# Side-chain changes in a nanobody against glutaredoxin

The target is glutaredoxin from Corynebacterium: MKTVELMVRATCGSCERVAGQIAPVVKRHDARLVLVDVDGDEDLAAEYGDRVPVVVIDGDEFACWEVDNDDLEAELSN

The starting nanobody, numbered sequentially rather than by an antibody scheme: QLQLVESGGGLVQAGGSLRLSCTASGRLDYVGWFRQGPGKEREFVASIYWSLDYTYYADSVKGRFTISRDNAKNTLYLQMNSLKSEDTAVYYCAKMRLFAPPSLVNSPEAVDVWGKGTRVTVSS

Every structure and outcome here is computed, and none has been measured in an experiment.

1. The binder's Asn106 makes no lasting contact with the target. What does aspartate in its place do? Prediction: The change comes out ahead, and this design becomes the parent, the basis for subsequent steps. Asp106 forms a salt bridge with the target's Arg32, so the gain probably comes from placing a negative charge beside a positive one.

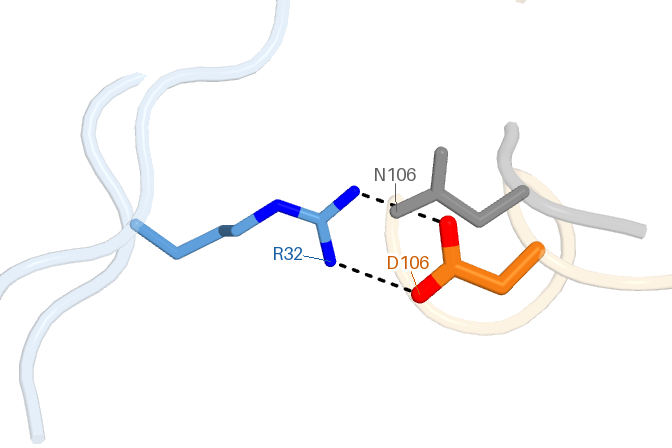
Aspartate (orange) in place of Asn106 (gray), with the target's Arg32 (blue). The close-ups each come from a single predicted structure, whose polar contacts are dashed; the text goes by what most predictions agree on, which may be fewer bonds.

2. The binder's Tyr49 rests against the target's Leu35 and hydrogen-bonds to its backbone. How does leucine fare in its place? Prediction: The calculation disfavors it, and tyrosine stays. Leu49 still touches Leu35, but its side chain cannot hydrogen-bond to that strand, which is the likely cost.

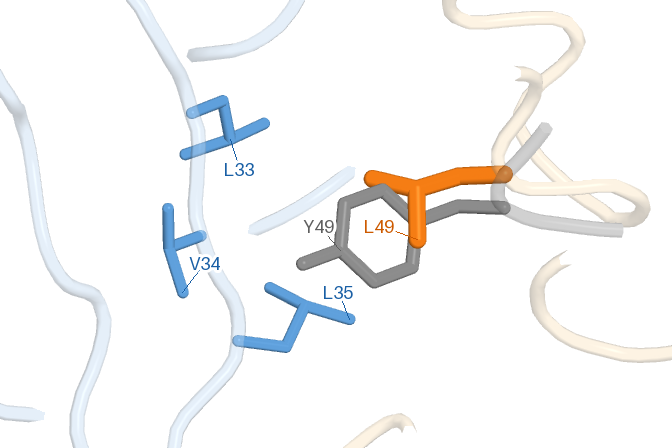
Leucine in place of Tyr49, with the target's Leu33, Val34 and Leu35.

3. What about isoleucine in place of the binder's Leu52, which touches Ala19 on a target helix? Prediction: It comes out far ahead and is kept. Ile52 covers both Ala19 and Gly20, while the binder's Ser51 gains a hydrogen bond to target Glu16 and its Tyr54 reaches target Ala23. A side chain that branches nearer the backbone may fit better over these small helix residues, letting its neighbors settle too.

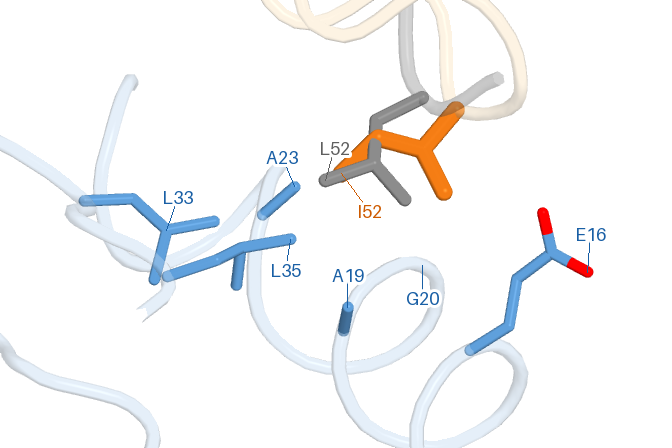
Isoleucine in place of Leu52, with the target's Glu16, Ala19, Gly20 and Ala23.

4. In this parent, Tyr49 lies against the target's Val34 and Leu35 and bonds to the Leu35 backbone. What happens with alanine in its place? Prediction: The design falls far behind. Ala49 holds no consistent contact, and the binder also loses its packing against target Ala23 and Met1. A methyl group is probably too short to reach the strand.

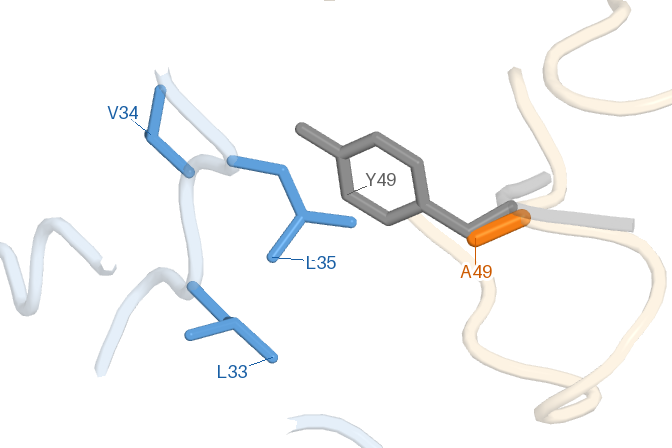
Alanine in place of Tyr49, with the target's Leu33, Val34 and Leu35.

5. The binder's Tyr56 sits against the target's Met1 and Arg32. How does leucine in its place compare? Prediction: Leucine comes out behind, so the parent is unchanged. Leu56 only grazes target Arg32 and Leu33, suggesting that the broad ring gives the long methionine and arginine side chains a better surface to lie on.

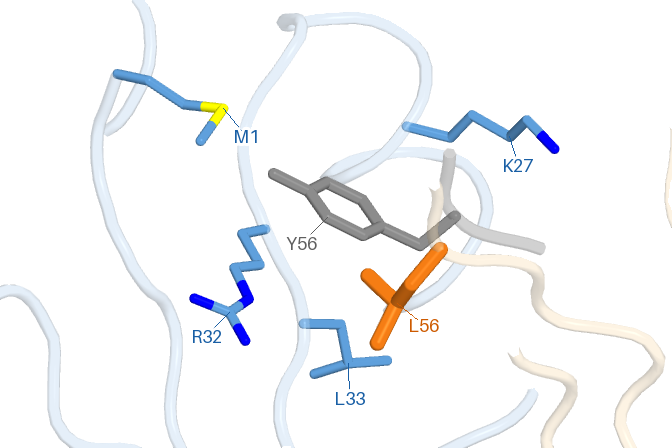
Leucine in place of Tyr56, with the target's Met1, Arg32 and Leu33.

6. What follows from asparagine back in place of the binder's Asp106, the salt-bridge partner of target Arg32? Prediction: The reversal is disfavored, and aspartate stays. Asn106 makes only faint contact with Arg32. Since the two side chains are nearly the same size, this step points to charge as the useful feature.

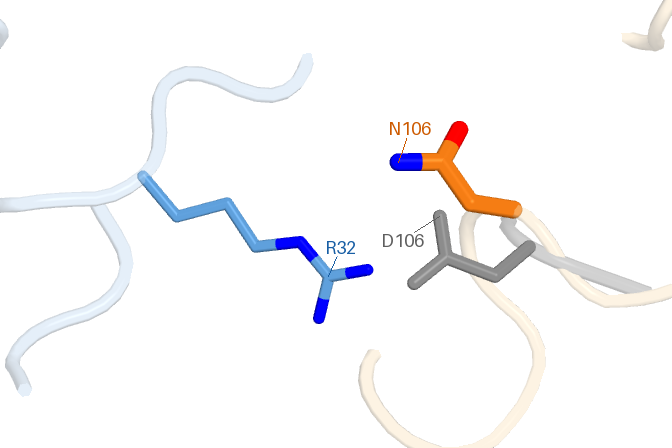
Asparagine in place of Asp106, with the target's Arg32.

7. And glutamine, a longer amide, in place of the same Asp106 that pairs with target Arg32? Prediction: It lands far behind the parent. Gln106 merely brushes Arg32. Binder Ser51 gains packing against target Glu16, but binder Tyr56 leaves target Met1, and the salt bridge from binder Lys62 to target Asp30 disappears. Extra length without the charge may disturb the surrounding fit.

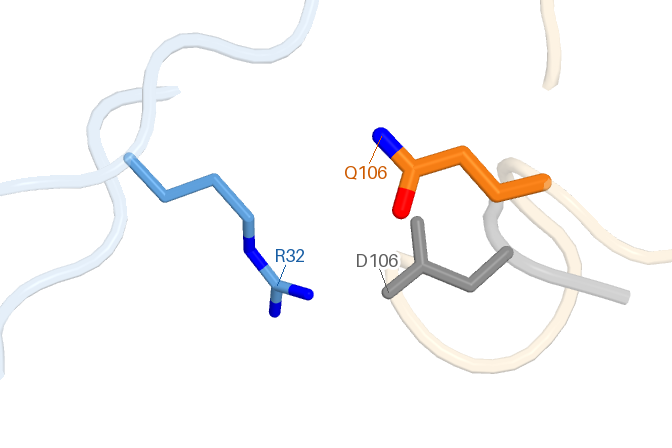
Glutamine in place of Asp106, with the target's Arg32.

8. The parent's Phe99 leans on the target's Gly40. What does aspartate in its place do? Prediction: The calculation favors it, and it joins the parent. Asp99 lies against target Asp37, and binder Pro102 gains contact with target Val36, although binder Lys62 loses its bridge to target Asp30. Two neighboring acids would ordinarily repel, so the contacts do not readily explain this gain.

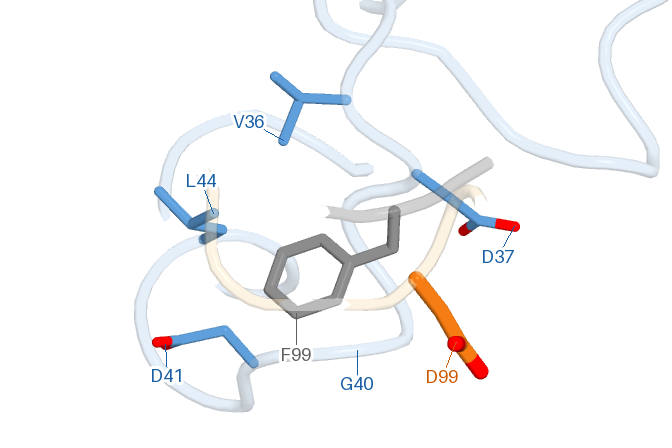
Aspartate in place of Phe99, with the target's Val36, Asp37 and Gly40.

9. How does aspartate fare in place of the binder's Tyr56, which touches target Met1 and Arg32? Prediction: It is strongly disfavored, and tyrosine stays. Asp56 keeps contact with Arg32 and forms a salt bridge with it, and binder Tyr54 picks up target Lys27, but Met1 is lost. With binder Asp106 already paired to that arginine, a second acid probably adds too little to replace the ring.

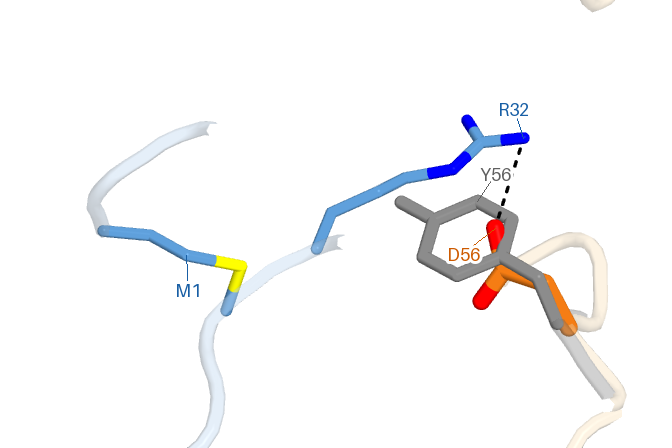
Aspartate in place of Tyr56, with the target's Met1 and Arg32.

10. The binder's Ser51 touches the target's Glu16 and hydrogen-bonds to it. What about proline in its place? Prediction: Proline comes out behind and is dropped. Pro51 still touches Glu16 but has no hydrogen to donate. That loss, perhaps with a stiffer loop, seems to outweigh the return of the bridge between binder Lys62 and target Asp30.

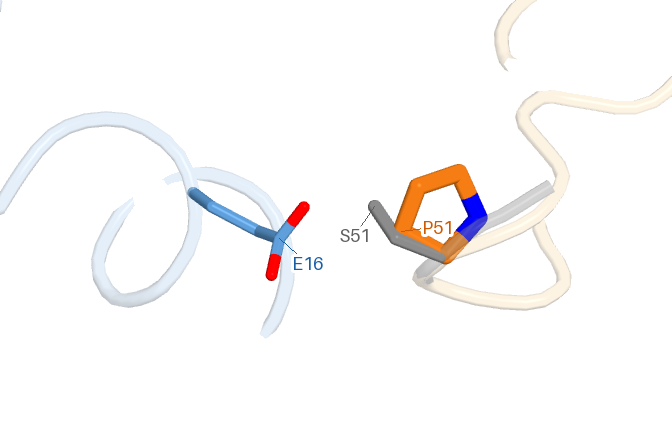
Proline in place of Ser51, with the target's Glu16.

11. The binder's Ile52 covers target Ala19 and Gly20. What does leucine in its place do in the present parent? Prediction: The change is disfavored, so isoleucine remains. Leu52 reaches only Ala19, and binder Tyr54 trades target Ala23 for contact with Lys27 and a hydrogen bond to the Ala31 backbone. This supports the idea that branching at position 52 sets how the loop meets the helix.

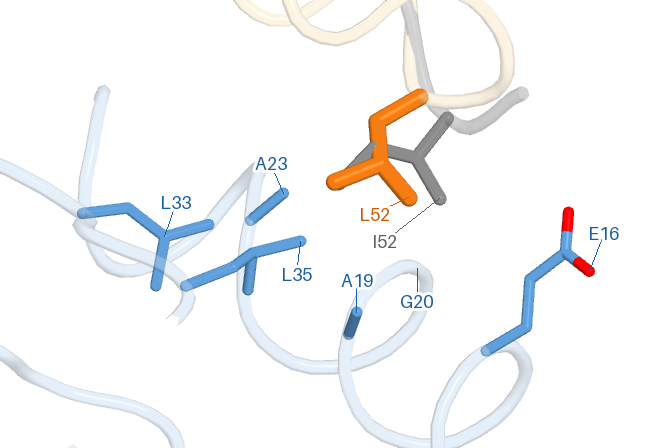
Leucine in place of Ile52, with the target's Ala19, Gly20 and Ala23.

12. What happens with leucine in place of the binder's Tyr30, which only skims target Arg32? Prediction: The two come out about level, and the parent is retained. Leu30 has no persistent contact with the target, and the tyrosine probably had little to lose.

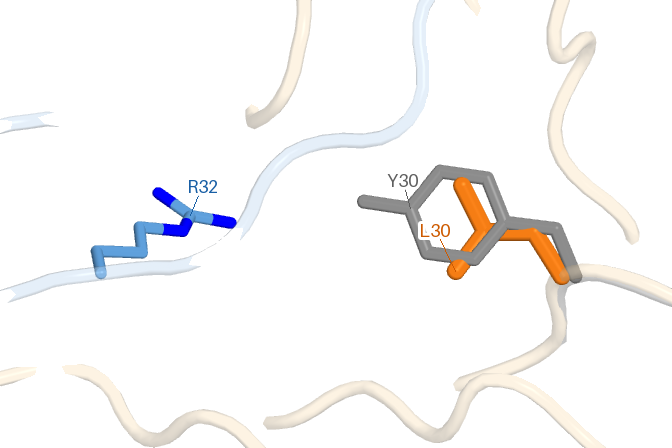
Leucine in place of Tyr30, with the target's Arg32.

13. How about phenylalanine in place of the binder's Tyr49, which touches target Leu35 and hydrogen-bonds to its backbone? Prediction: It comes out far behind, and tyrosine stays. Phe49 lies against target Val34 and Leu35 but makes no hydrogen bond. Only the hydroxyl has been removed, which suggests that its bond matters greatly. The contacts do not explain why leucine cost less in an earlier parent.

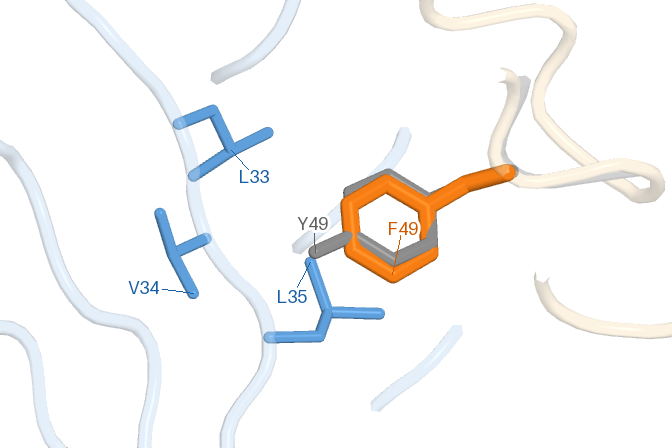
Phenylalanine in place of Tyr49, with the target's Leu33, Val34 and Leu35.

14. The binder's Asp106 forms a salt bridge with target Arg32. How does glutamate in its place compare? Prediction: The calculation disfavors glutamate, leaving the parent as it is. Glu106 keeps the bridge, but the binder's Asp99 and Pro102 lose their contacts with target Asp37 and Val36. Accommodating the longer acid may shift this loop, so length appears to matter alongside charge.

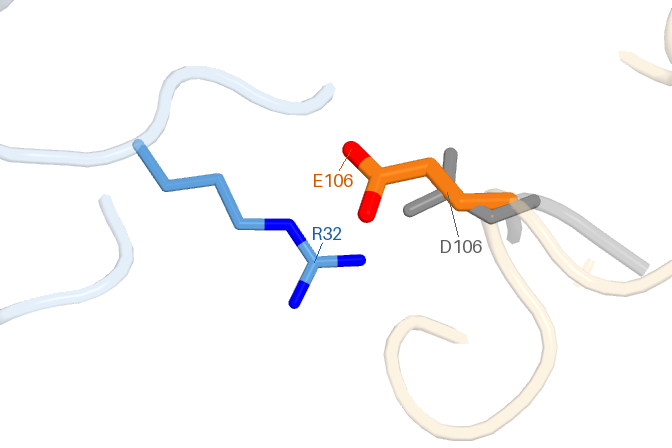
Glutamate in place of Asp106, with the target's Arg32.

15. The binder's Tyr54 nestles against target Ala23 and Leu33 and hydrogen-bonds to the Leu33 backbone. What does valine in its place do? Prediction: The design comes out far behind the parent. Val54 scarcely reaches Ala23, binder Thr55 loses a hydrogen bond to target Lys27, and packing against target Val36 and Asp37 goes too. New hydrogen bonds from binder Tyr30 and Tyr56, to target Arg32 and the Leu33 backbone respectively, do not compensate. Valine is probably too short to span helix and strand.

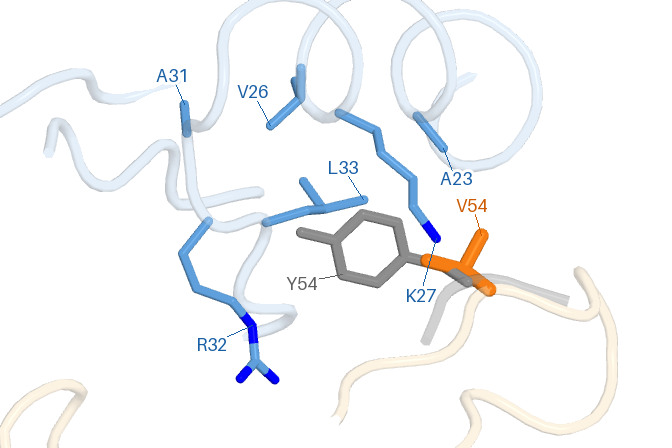
Valine in place of Tyr54, with the target's Ala23, Lys27 and Leu33.

16. What of tryptophan in place of that same Tyr54, with its hold on target Ala23 and Leu33? Prediction: Tryptophan is disfavored and is not kept. Trp54 spreads over target Ala23, Lys27, Arg32 and Leu33, and binder Tyr30 gains a hydrogen bond to Arg32, but the bond to the Leu33 backbone is gone. Wider contact apparently cannot replace a well-placed hydroxyl.

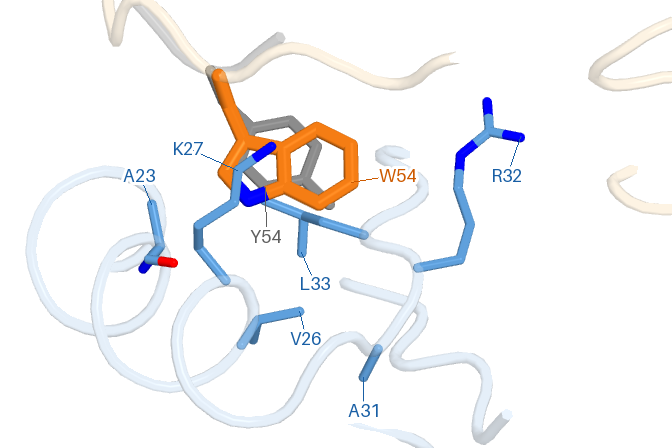
Tryptophan in place of Tyr54, with the target's Ala23, Lys27, Arg32 and Leu33.

17. How does proline fare in place of the binder's Tyr49, which rests on target Leu35 and bonds to its backbone? Prediction: It falls far behind, and the parent stands. The calculation cannot place this binder on the target reliably, so there are no new contacts to interpret. Proline removes both the aromatic ring and the hydroxyl, and may also distort the binder's backbone.

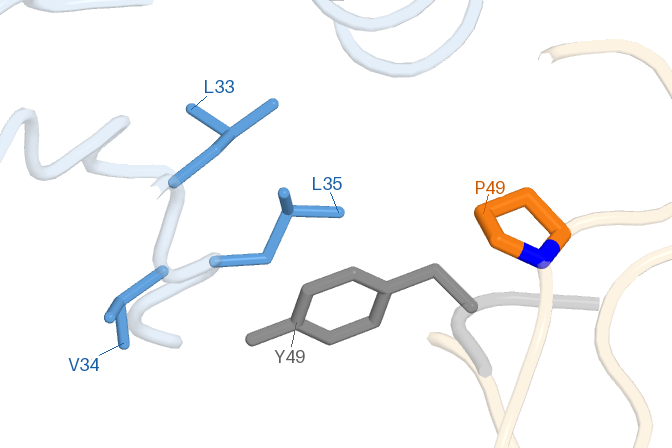
Proline in place of Tyr49, with the target's Leu33, Val34 and Leu35.

The best design overall is the parent from step 8, with isoleucine in place of Leu52, aspartate in place of Phe99 and aspartate in place of Asn106. It comes out far ahead of the start, and its interface is predicted with confidence.

Its sequence: QLQLVESGGGLVQAGGSLRLSCTASGRLDYVGWFRQGPGKEREFVASIYWSIDYTYYADSVKGRFTISRDNAKNTLYLQMNSLKSEDTAVYYCAKMRLDAPPSLVDSPEAVDVWGKGTRVTVSS

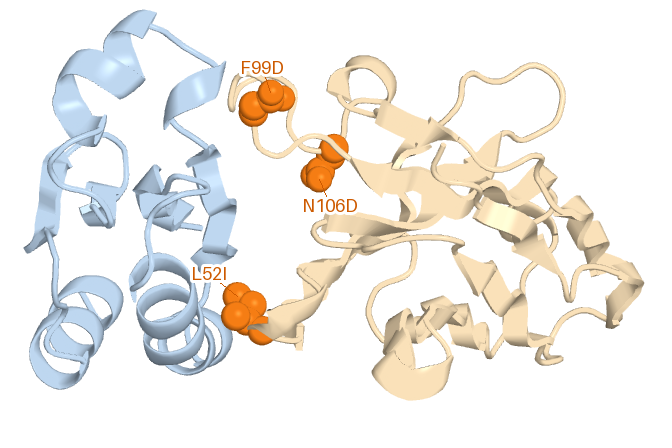
The whole final complex, with the target pale blue, the binder pale orange and the side chains that differ from the start as orange spheres.

Against this target, the predictions favor a binder that engages both the strand from Arg32 to Asp37 and the helix from Glu16 to Lys27. Tyrosines at binder positions 49 and 54 appear to carry the interface by combining packing with hydrogen bonds to the strand's backbone. Around target Arg32, the calculation prefers a tyrosine ring at binder position 56 and a short acid at 106. Along the helix, it prefers the binder's Ile52 over the small residues and its Ser51 as a donor to target Glu16. Aspartate is favored over phenylalanine at binder position 99, for unclear reasons, while position 30 tolerates leucine.

The predictions argue against replacing the binder's tyrosines at 49, 54 or 56, even with another aromatic at the first two. They also disfavor proline at 49 or 51, leucine at 52, and a neutral or longer side chain at 106.